Client: The binder covers an exposed strand, its neighbouring strand and one side of a helix on a ubiquitin-like domain-containing protein.

The target is: MSDNENGGSPPPGGEPAAPPAAEHLNIKVTDNNNEVFFKIKRSTKLEKLMNAFCERQGKTMNSVRFLFDGQRVQPTDTPDSLEMADGDTLEVHQEQVGGSF

The starting minibinder, 92 residues long, is: SWAEEKRLKRAIKRVRKFLARRFNYLIIIVYANGAVDRADEEVEGASDDITAEDALENLRWALLDLKKKISPEQWQEVLDEVRRQGLTIDLN

Structure prediction before any mutation:
């Protein structure tokens, strides 16, 4: 008969299968003074998150820039496209709106 | 069950409202359809893409962060509200 003992033992030579990636992520968005916690699906464009944060601050999206790991975030990015993980942080900085016309 | 899911979601939203009102601490949900739930407003067109388990874990992360920012007496107020809403959250 089969002695299938594969139920609970982690095999050598490999990590146990990681749990499926969470479909929704917890993302903290912070600037110098404010933090907002977001829950968002990893496939959802970040535009709404970015707008919600800016509305709280009384600012427009073009007055700030959002950074993840030093990389500028665009409104069309998703948590997946930025390879974000659960609990990651977006940093918000004043945009350098200088002498260009 | 569906009924338990709905009860948990309501309880979680009530705690989120409490945090916003008592501590000006915002937890915002962005649904896949783009609807934004700010806790202090009714959300039209929200989708079912966020489970109660997901919302509960989101609340847990937020509460652990908030704990660092408030006094022990204020933290007890938070714990009392969580219990009043019938939620069990591992905050240790």

How do they meet?

Consultant: Binder residues Leu26, Ile28 and Val30 form backbone hydrogen bonds with target Phe37 and Lys39, while the binder's second helix lies across the target's strands. All structures and effects on binding here are a prediction model's presumably sensible guesses, not measurements. Residues are the binder's unless I call them the target's.

Client: What does lysine in place of Leu26 do?

Consultant: It brings a large predicted loss. Leucine in this loop rests against target Arg56, and with lysine no reliable complex emerges. Two neighbouring positive charges may repel.

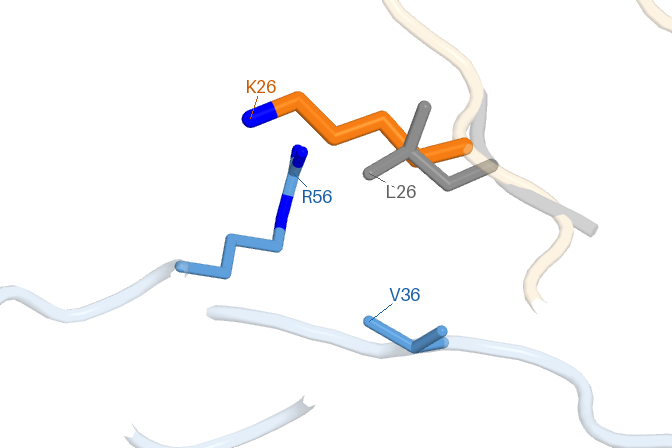
Lysine (orange) in place of Leu26 (gray), overlaid on the earlier pose, with target Val36 and Arg56 (blue). These views use one predicted model apiece and draw its polar contacts as dashes; the text goes by what most predictions agree on, which may be fewer bonds.

Client: What about tryptophan in place of Tyr25, glutamine in place of Asp49 and histidine in place of Asp54?

Consultant: Together they are predicted to boost binding, making this the best design so far. Trp25 keeps an aromatic ring against target Phe37, Gln49 gives up the hydrogen bonds to target His24, and His54 grazes target Lys39. Elsewhere, Trp61 gains contact with target Ile27 and Lys28, and Arg38 with target Ala52. This round alone cannot apportion the credit.

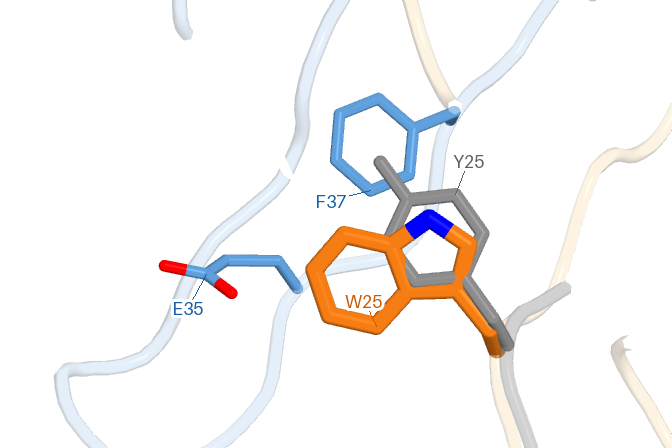
Tryptophan in place of Tyr25, with target Glu35 and Phe37.

Client: From there, isoleucine in place of Trp25 and aspartate in place of His54?

Consultant: That pair is predicted to bind more weakly. Ile25 still meets target Phe37, but Asn24 loses its hydrogen bond to target Arg56, and Val30 shifts from target Leu49 to target Lys48. Either change could be responsible.

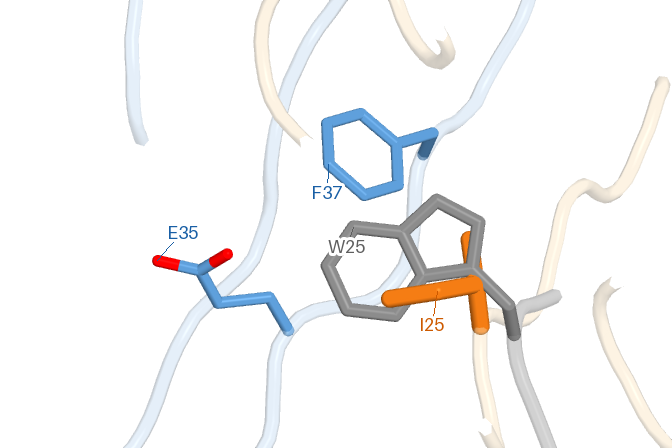
Isoleucine in place of Trp25, with target Glu35 and Phe37.

Client: And just aspartate in place of Gln49?

Consultant: The predicted loss is large, so glutamine stays. It only brushes target His24, yet restoring the starting aspartate leaves the binder's placement uncertain. The contacts don't explain this.

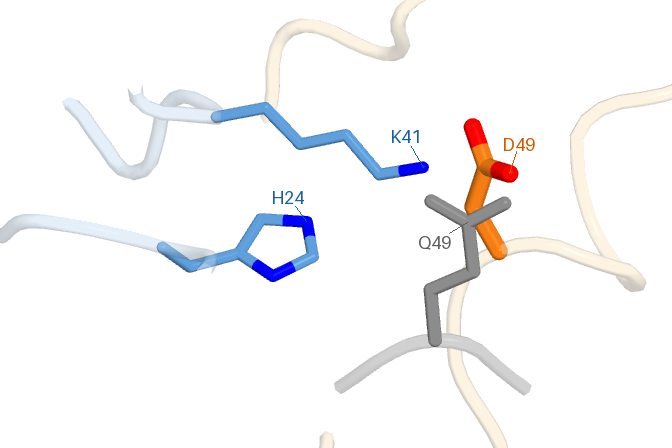
Aspartate in place of Gln49, with target His24 and Lys41.

Client: How does leucine in place of Ala20 fare?

Consultant: It is predicted to diminish binding sharply. Ala20, in the first helix, has no lasting contact with the target, but the leucine variant finds no dependable fit. The effect may be indirect.

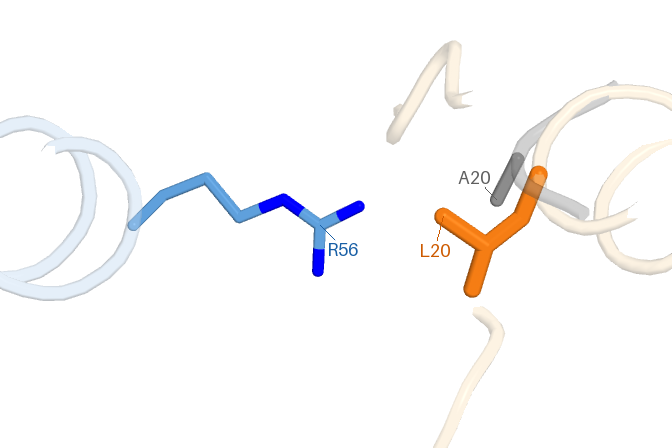
Leucine in place of Ala20, overlaid on the earlier pose, with target Arg56.

Client: Suppose we put tryptophan in place of Leu26, aspartate in place of Gly34 and asparagine in place of Trp61?

Consultant: A large predicted loss follows, with no convincing complex. Trp61 spreads over target Asn26, Ile27, Lys28, Phe37 and Gly87, a patch asparagine is probably too small to cover. Tryptophan might also crowd target Val36 and Arg56, but the changes cannot be separated.

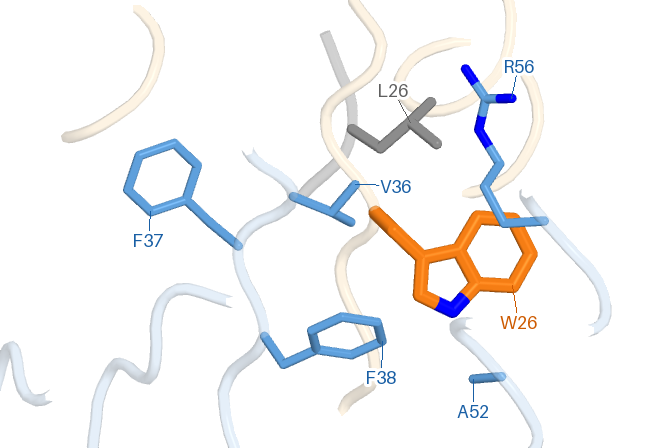
Tryptophan in place of Leu26, with target Val36, Phe37 and Arg56.

Client: What about isoleucine in place of Val30?

Consultant: The design is predicted to bind far more weakly. Valine, on the first strand, nestles among target Phe38, Ile40 and Leu49, whereas isoleucine yields no settled arrangement. That hydrophobic site may accommodate an extra carbon poorly.

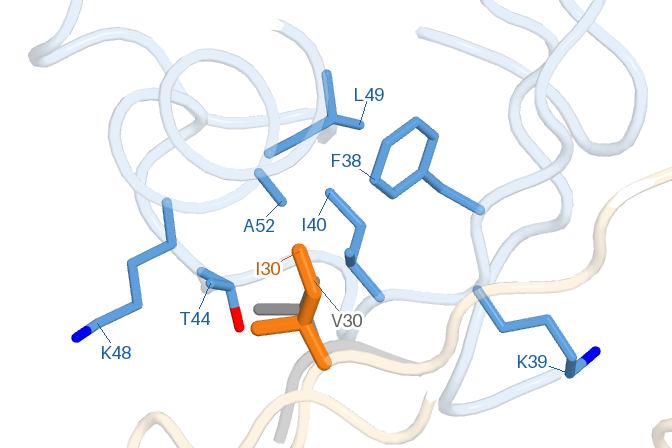
Isoleucine in place of Val30, with target Phe38, Ile40 and Leu49.

Client: And tryptophan in place of Gly34 with asparagine in place of Lys69?

Consultant: They bring a large predicted loss, and docking becomes uncertain. Asparagine cannot keep Lys69's salt bridge to target Glu35, and tryptophan adds bulk where glycine skims target Lys48. Either might hurt.

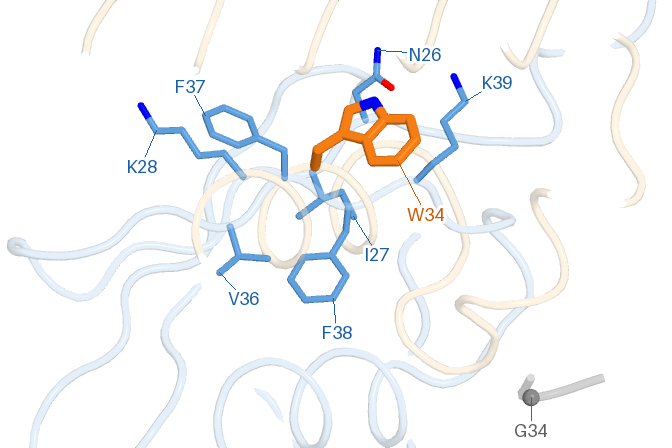
Tryptophan in place of Gly34, overlaid on the earlier pose, with target Asn26, Phe37 and Lys39.

Client: What happens with leucine in place of Ala20 plus proline in place of Leu26?

Consultant: This combination is predicted to bind far more tightly and becomes the best design so far. Pro26 retains leucine's packing against target Val36 and Arg56 and its backbone hydrogen bond to target Phe37, while Leu20 just reaches target Arg56. Since Leu20 alone does badly, proline probably matters, perhaps by stiffening the loop, though the two may cooperate.

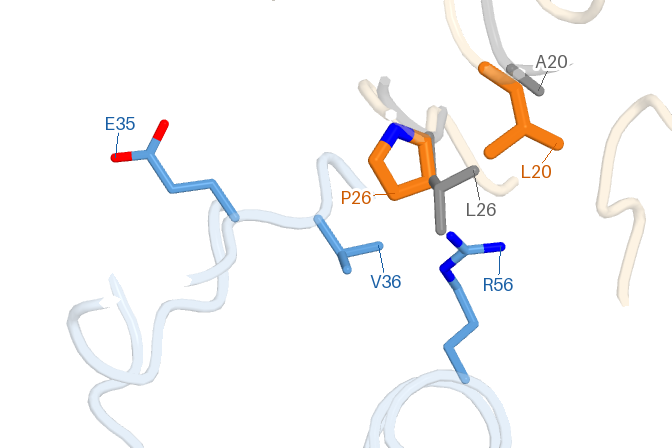
Proline in place of Leu26 and leucine in place of Ala20, with target Val36 and Arg56.

Client: Next, serine in place of Val36, histidine in place of Arg38 and phenylalanine in place of Glu57?

Consultant: The result is a large predicted loss, without a trustworthy placement. Arg38 pairs with target Glu55, while Glu57 pairs with target Lys39 and hydrogen-bonds to target Asn26. Removing both charges plausibly hurts, though binder Val36, lightly touching the target's helix, may also contribute.

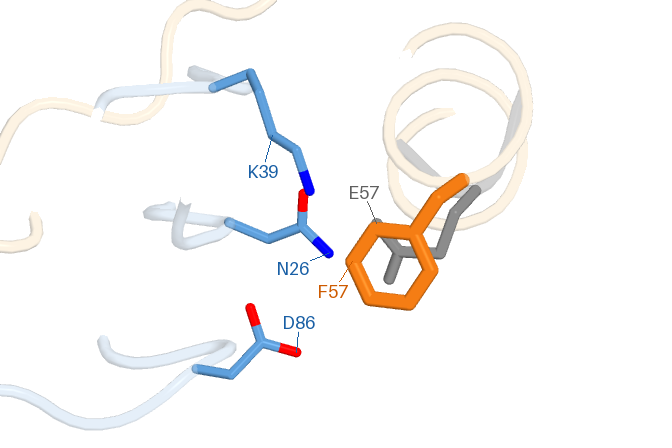
Phenylalanine in place of Glu57, overlaid on the earlier pose, with target Asn26, Lys39 and Asp86.

Client: How about glutamine in place of Pro26, serine in place of Gln49 and aspartate in place of Asn58?

Consultant: These are predicted to diminish binding greatly, leaving no clear complex. Glutamine may loosen the loop, and aspartate could upset Asn58's hydrogen bond to target Asn26. No single change can take the blame.

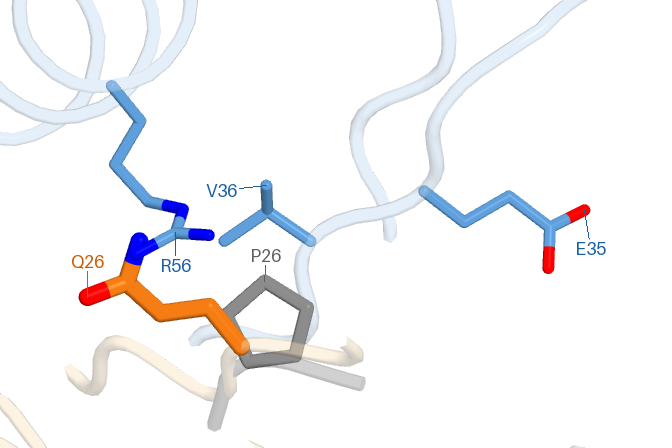
Glutamine in place of Pro26, overlaid on the earlier pose, with target Val36 and Arg56.

Client: And leucine in place of Trp25, isoleucine in place of Val30 and glutamate in place of Asp37?

Consultant: That round gives a large predicted loss, although the contacts persist. Leu25 meets target Phe37, Ile30 keeps valine's partners and adds target Lys48, and position 37 still makes no steady contact. Isoleucine's earlier showing makes it a suspect, and more contact need not mean a better fit.

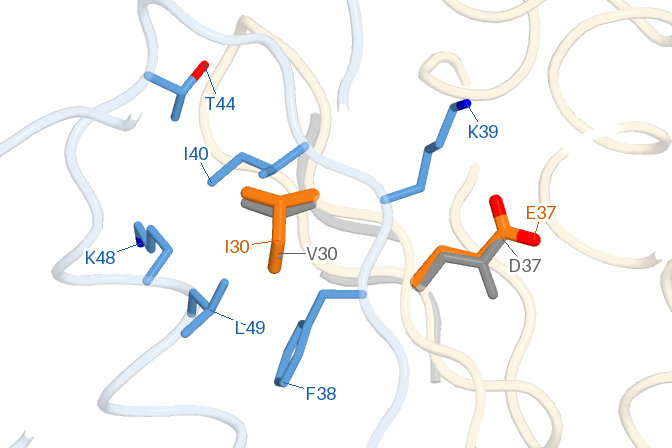
Isoleucine in place of Val30 and glutamate in place of Asp37, with target Phe38, Ile40, Lys48 and Leu49.

Client: What does aspartate in place of His54 do alone?

Consultant: It is predicted to diminish binding steeply. His54, in the second helix, only grazes target His24 and Lys39, so its contacts hardly explain why the aspartate variant lacks a reliable fit.

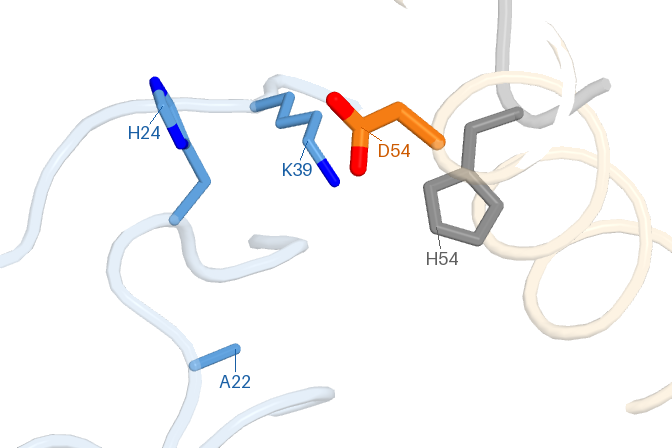
Aspartate in place of His54, with target His24 and Lys39.

Client: And isoleucine in place of Trp25 alone?

Consultant: This variant is predicted to bind more weakly. Both side chains lie against target Phe37, but a broad aromatic ring probably covers it better than a short, branched chain.

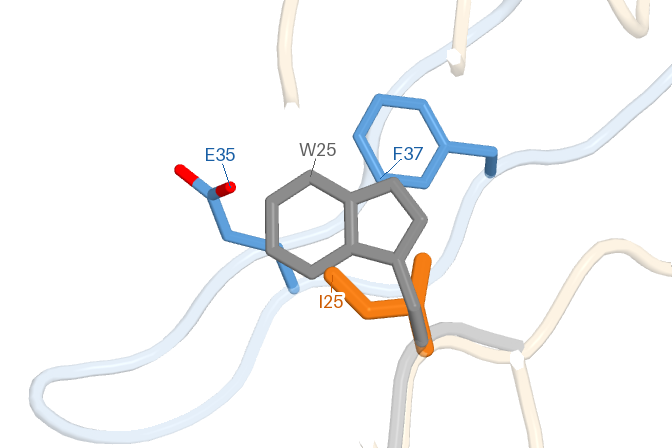
Isoleucine in place of Trp25, with target Glu35 and Phe37.

Client: What about aspartate in place of Glu57?

Consultant: That is a predicted gain, and it carries forward. The shorter acid keeps the hydrogen bond to target Asn26 and the salt bridge to target Lys39, and remains near the like-charged target Asp86. His54 gains a hydrogen bond to target His24, suggesting that the helix seats better.

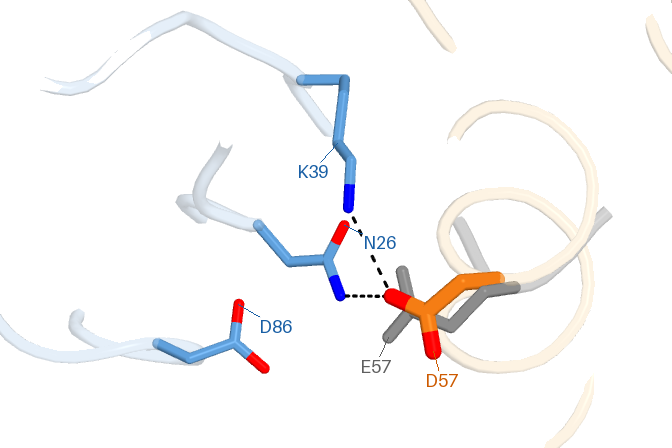
Aspartate in place of Glu57, with target Asn26, Lys39 and Asp86.

Client: On this background, aspartate in place of Gln49?

Consultant: Now it is predicted to boost binding, giving the best design so far. A glancing touch on target His24 becomes a backbone hydrogen bond, although Ile29 loses contact with target Lys39. Leu20, Pro26 and Asp57 are all new since this change's earlier round, so its value apparently depends on the surrounding sequence.

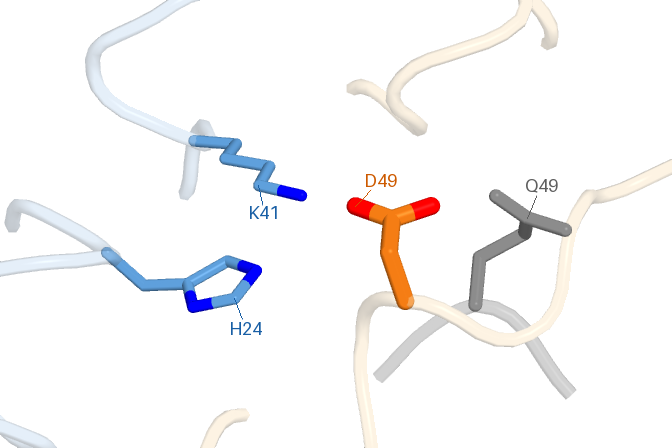
Aspartate in place of Gln49, with target His24 and Lys41.

Client: How does isoleucine in place of Pro26 fare?

Consultant: The predicted loss is large. Proline's fit against target Val36 and Arg56 gives way to an uncertain complex. Hydrophobicity alone seems insufficient, which is consistent with a role for loop shape.

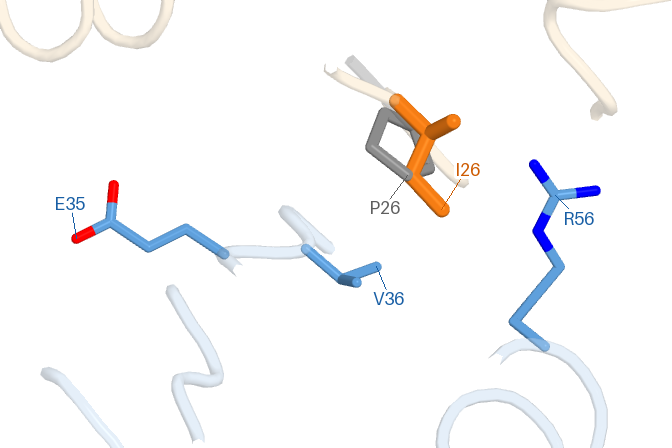
Isoleucine in place of Pro26, with target Val36 and Arg56.

Client: And aspartate in place of Gly34?

Consultant: It is predicted to bind much more weakly. Nearby target Lys48 might seem to welcome an acid, yet no dependable arrangement appears. This spot on the second strand may need glycine's small size or backbone freedom.

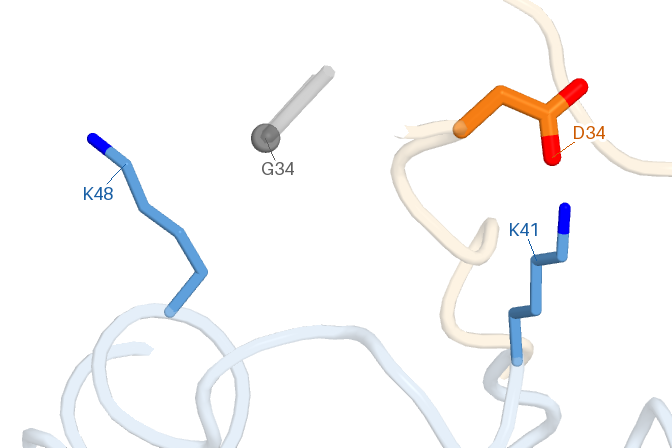
Aspartate in place of Gly34, overlaid on the earlier pose, with target Lys41 and Lys48.

Client: Which design comes out best overall?

Consultant: The one carrying Leu20, Trp25, Pro26, His54 and Asp57, with position 49 back at aspartate. It is predicted to bind far more tightly than the start, with a confidently modelled interface.

Its sequence is: SWAEEKRLKRAIKRVRKFLLRRFNWPIIIVYANGAVDRADEEVEGASDDITAEHALDNLRWALLDLKKKISPEQWQEVLDEVRRQGLTIDLN

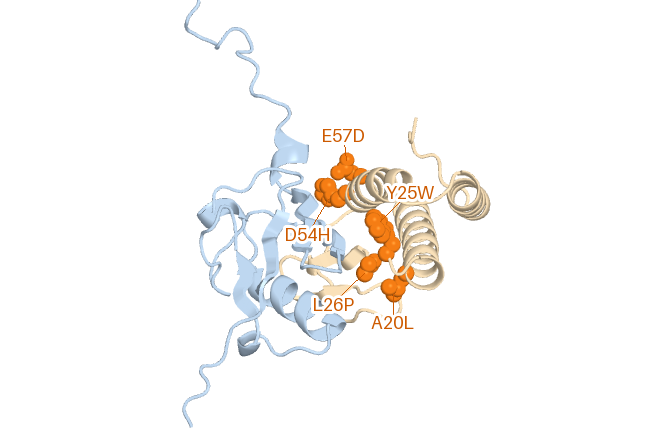
The final complex, with the target pale blue, the binder pale orange and side chains that differ from the start as orange spheres.

Client: So what does this target want from a binder?

Consultant: The predictions favor backbone pairing with target Phe37 and Lys39 through positions 26, 28 and 30, each with a well-fitted nonpolar side chain: proline at 26, accompanied by Leu20, isoleucine at 28 and valine at 30. Large aromatics at 25 and 61 cover target Phe37 and the adjacent strand.

Around that core, the favored design has a short acid at 57 for target Lys39, Asn58 for target Asn26, and Asp49 and His54 beside target His24. Positive charges at 38 and 69 meet target Glu55 and Glu35. Support for positions 38, 58, 61 and 69 comes only from contacts and combined changes, and for 28 from contacts alone.

The predictions disfavor lysine or isoleucine at 26, isoleucine at 25 or 30, aspartate at 54 and replacing Gly34. Positions 20 and 49 depend on context, so judge them within the whole design.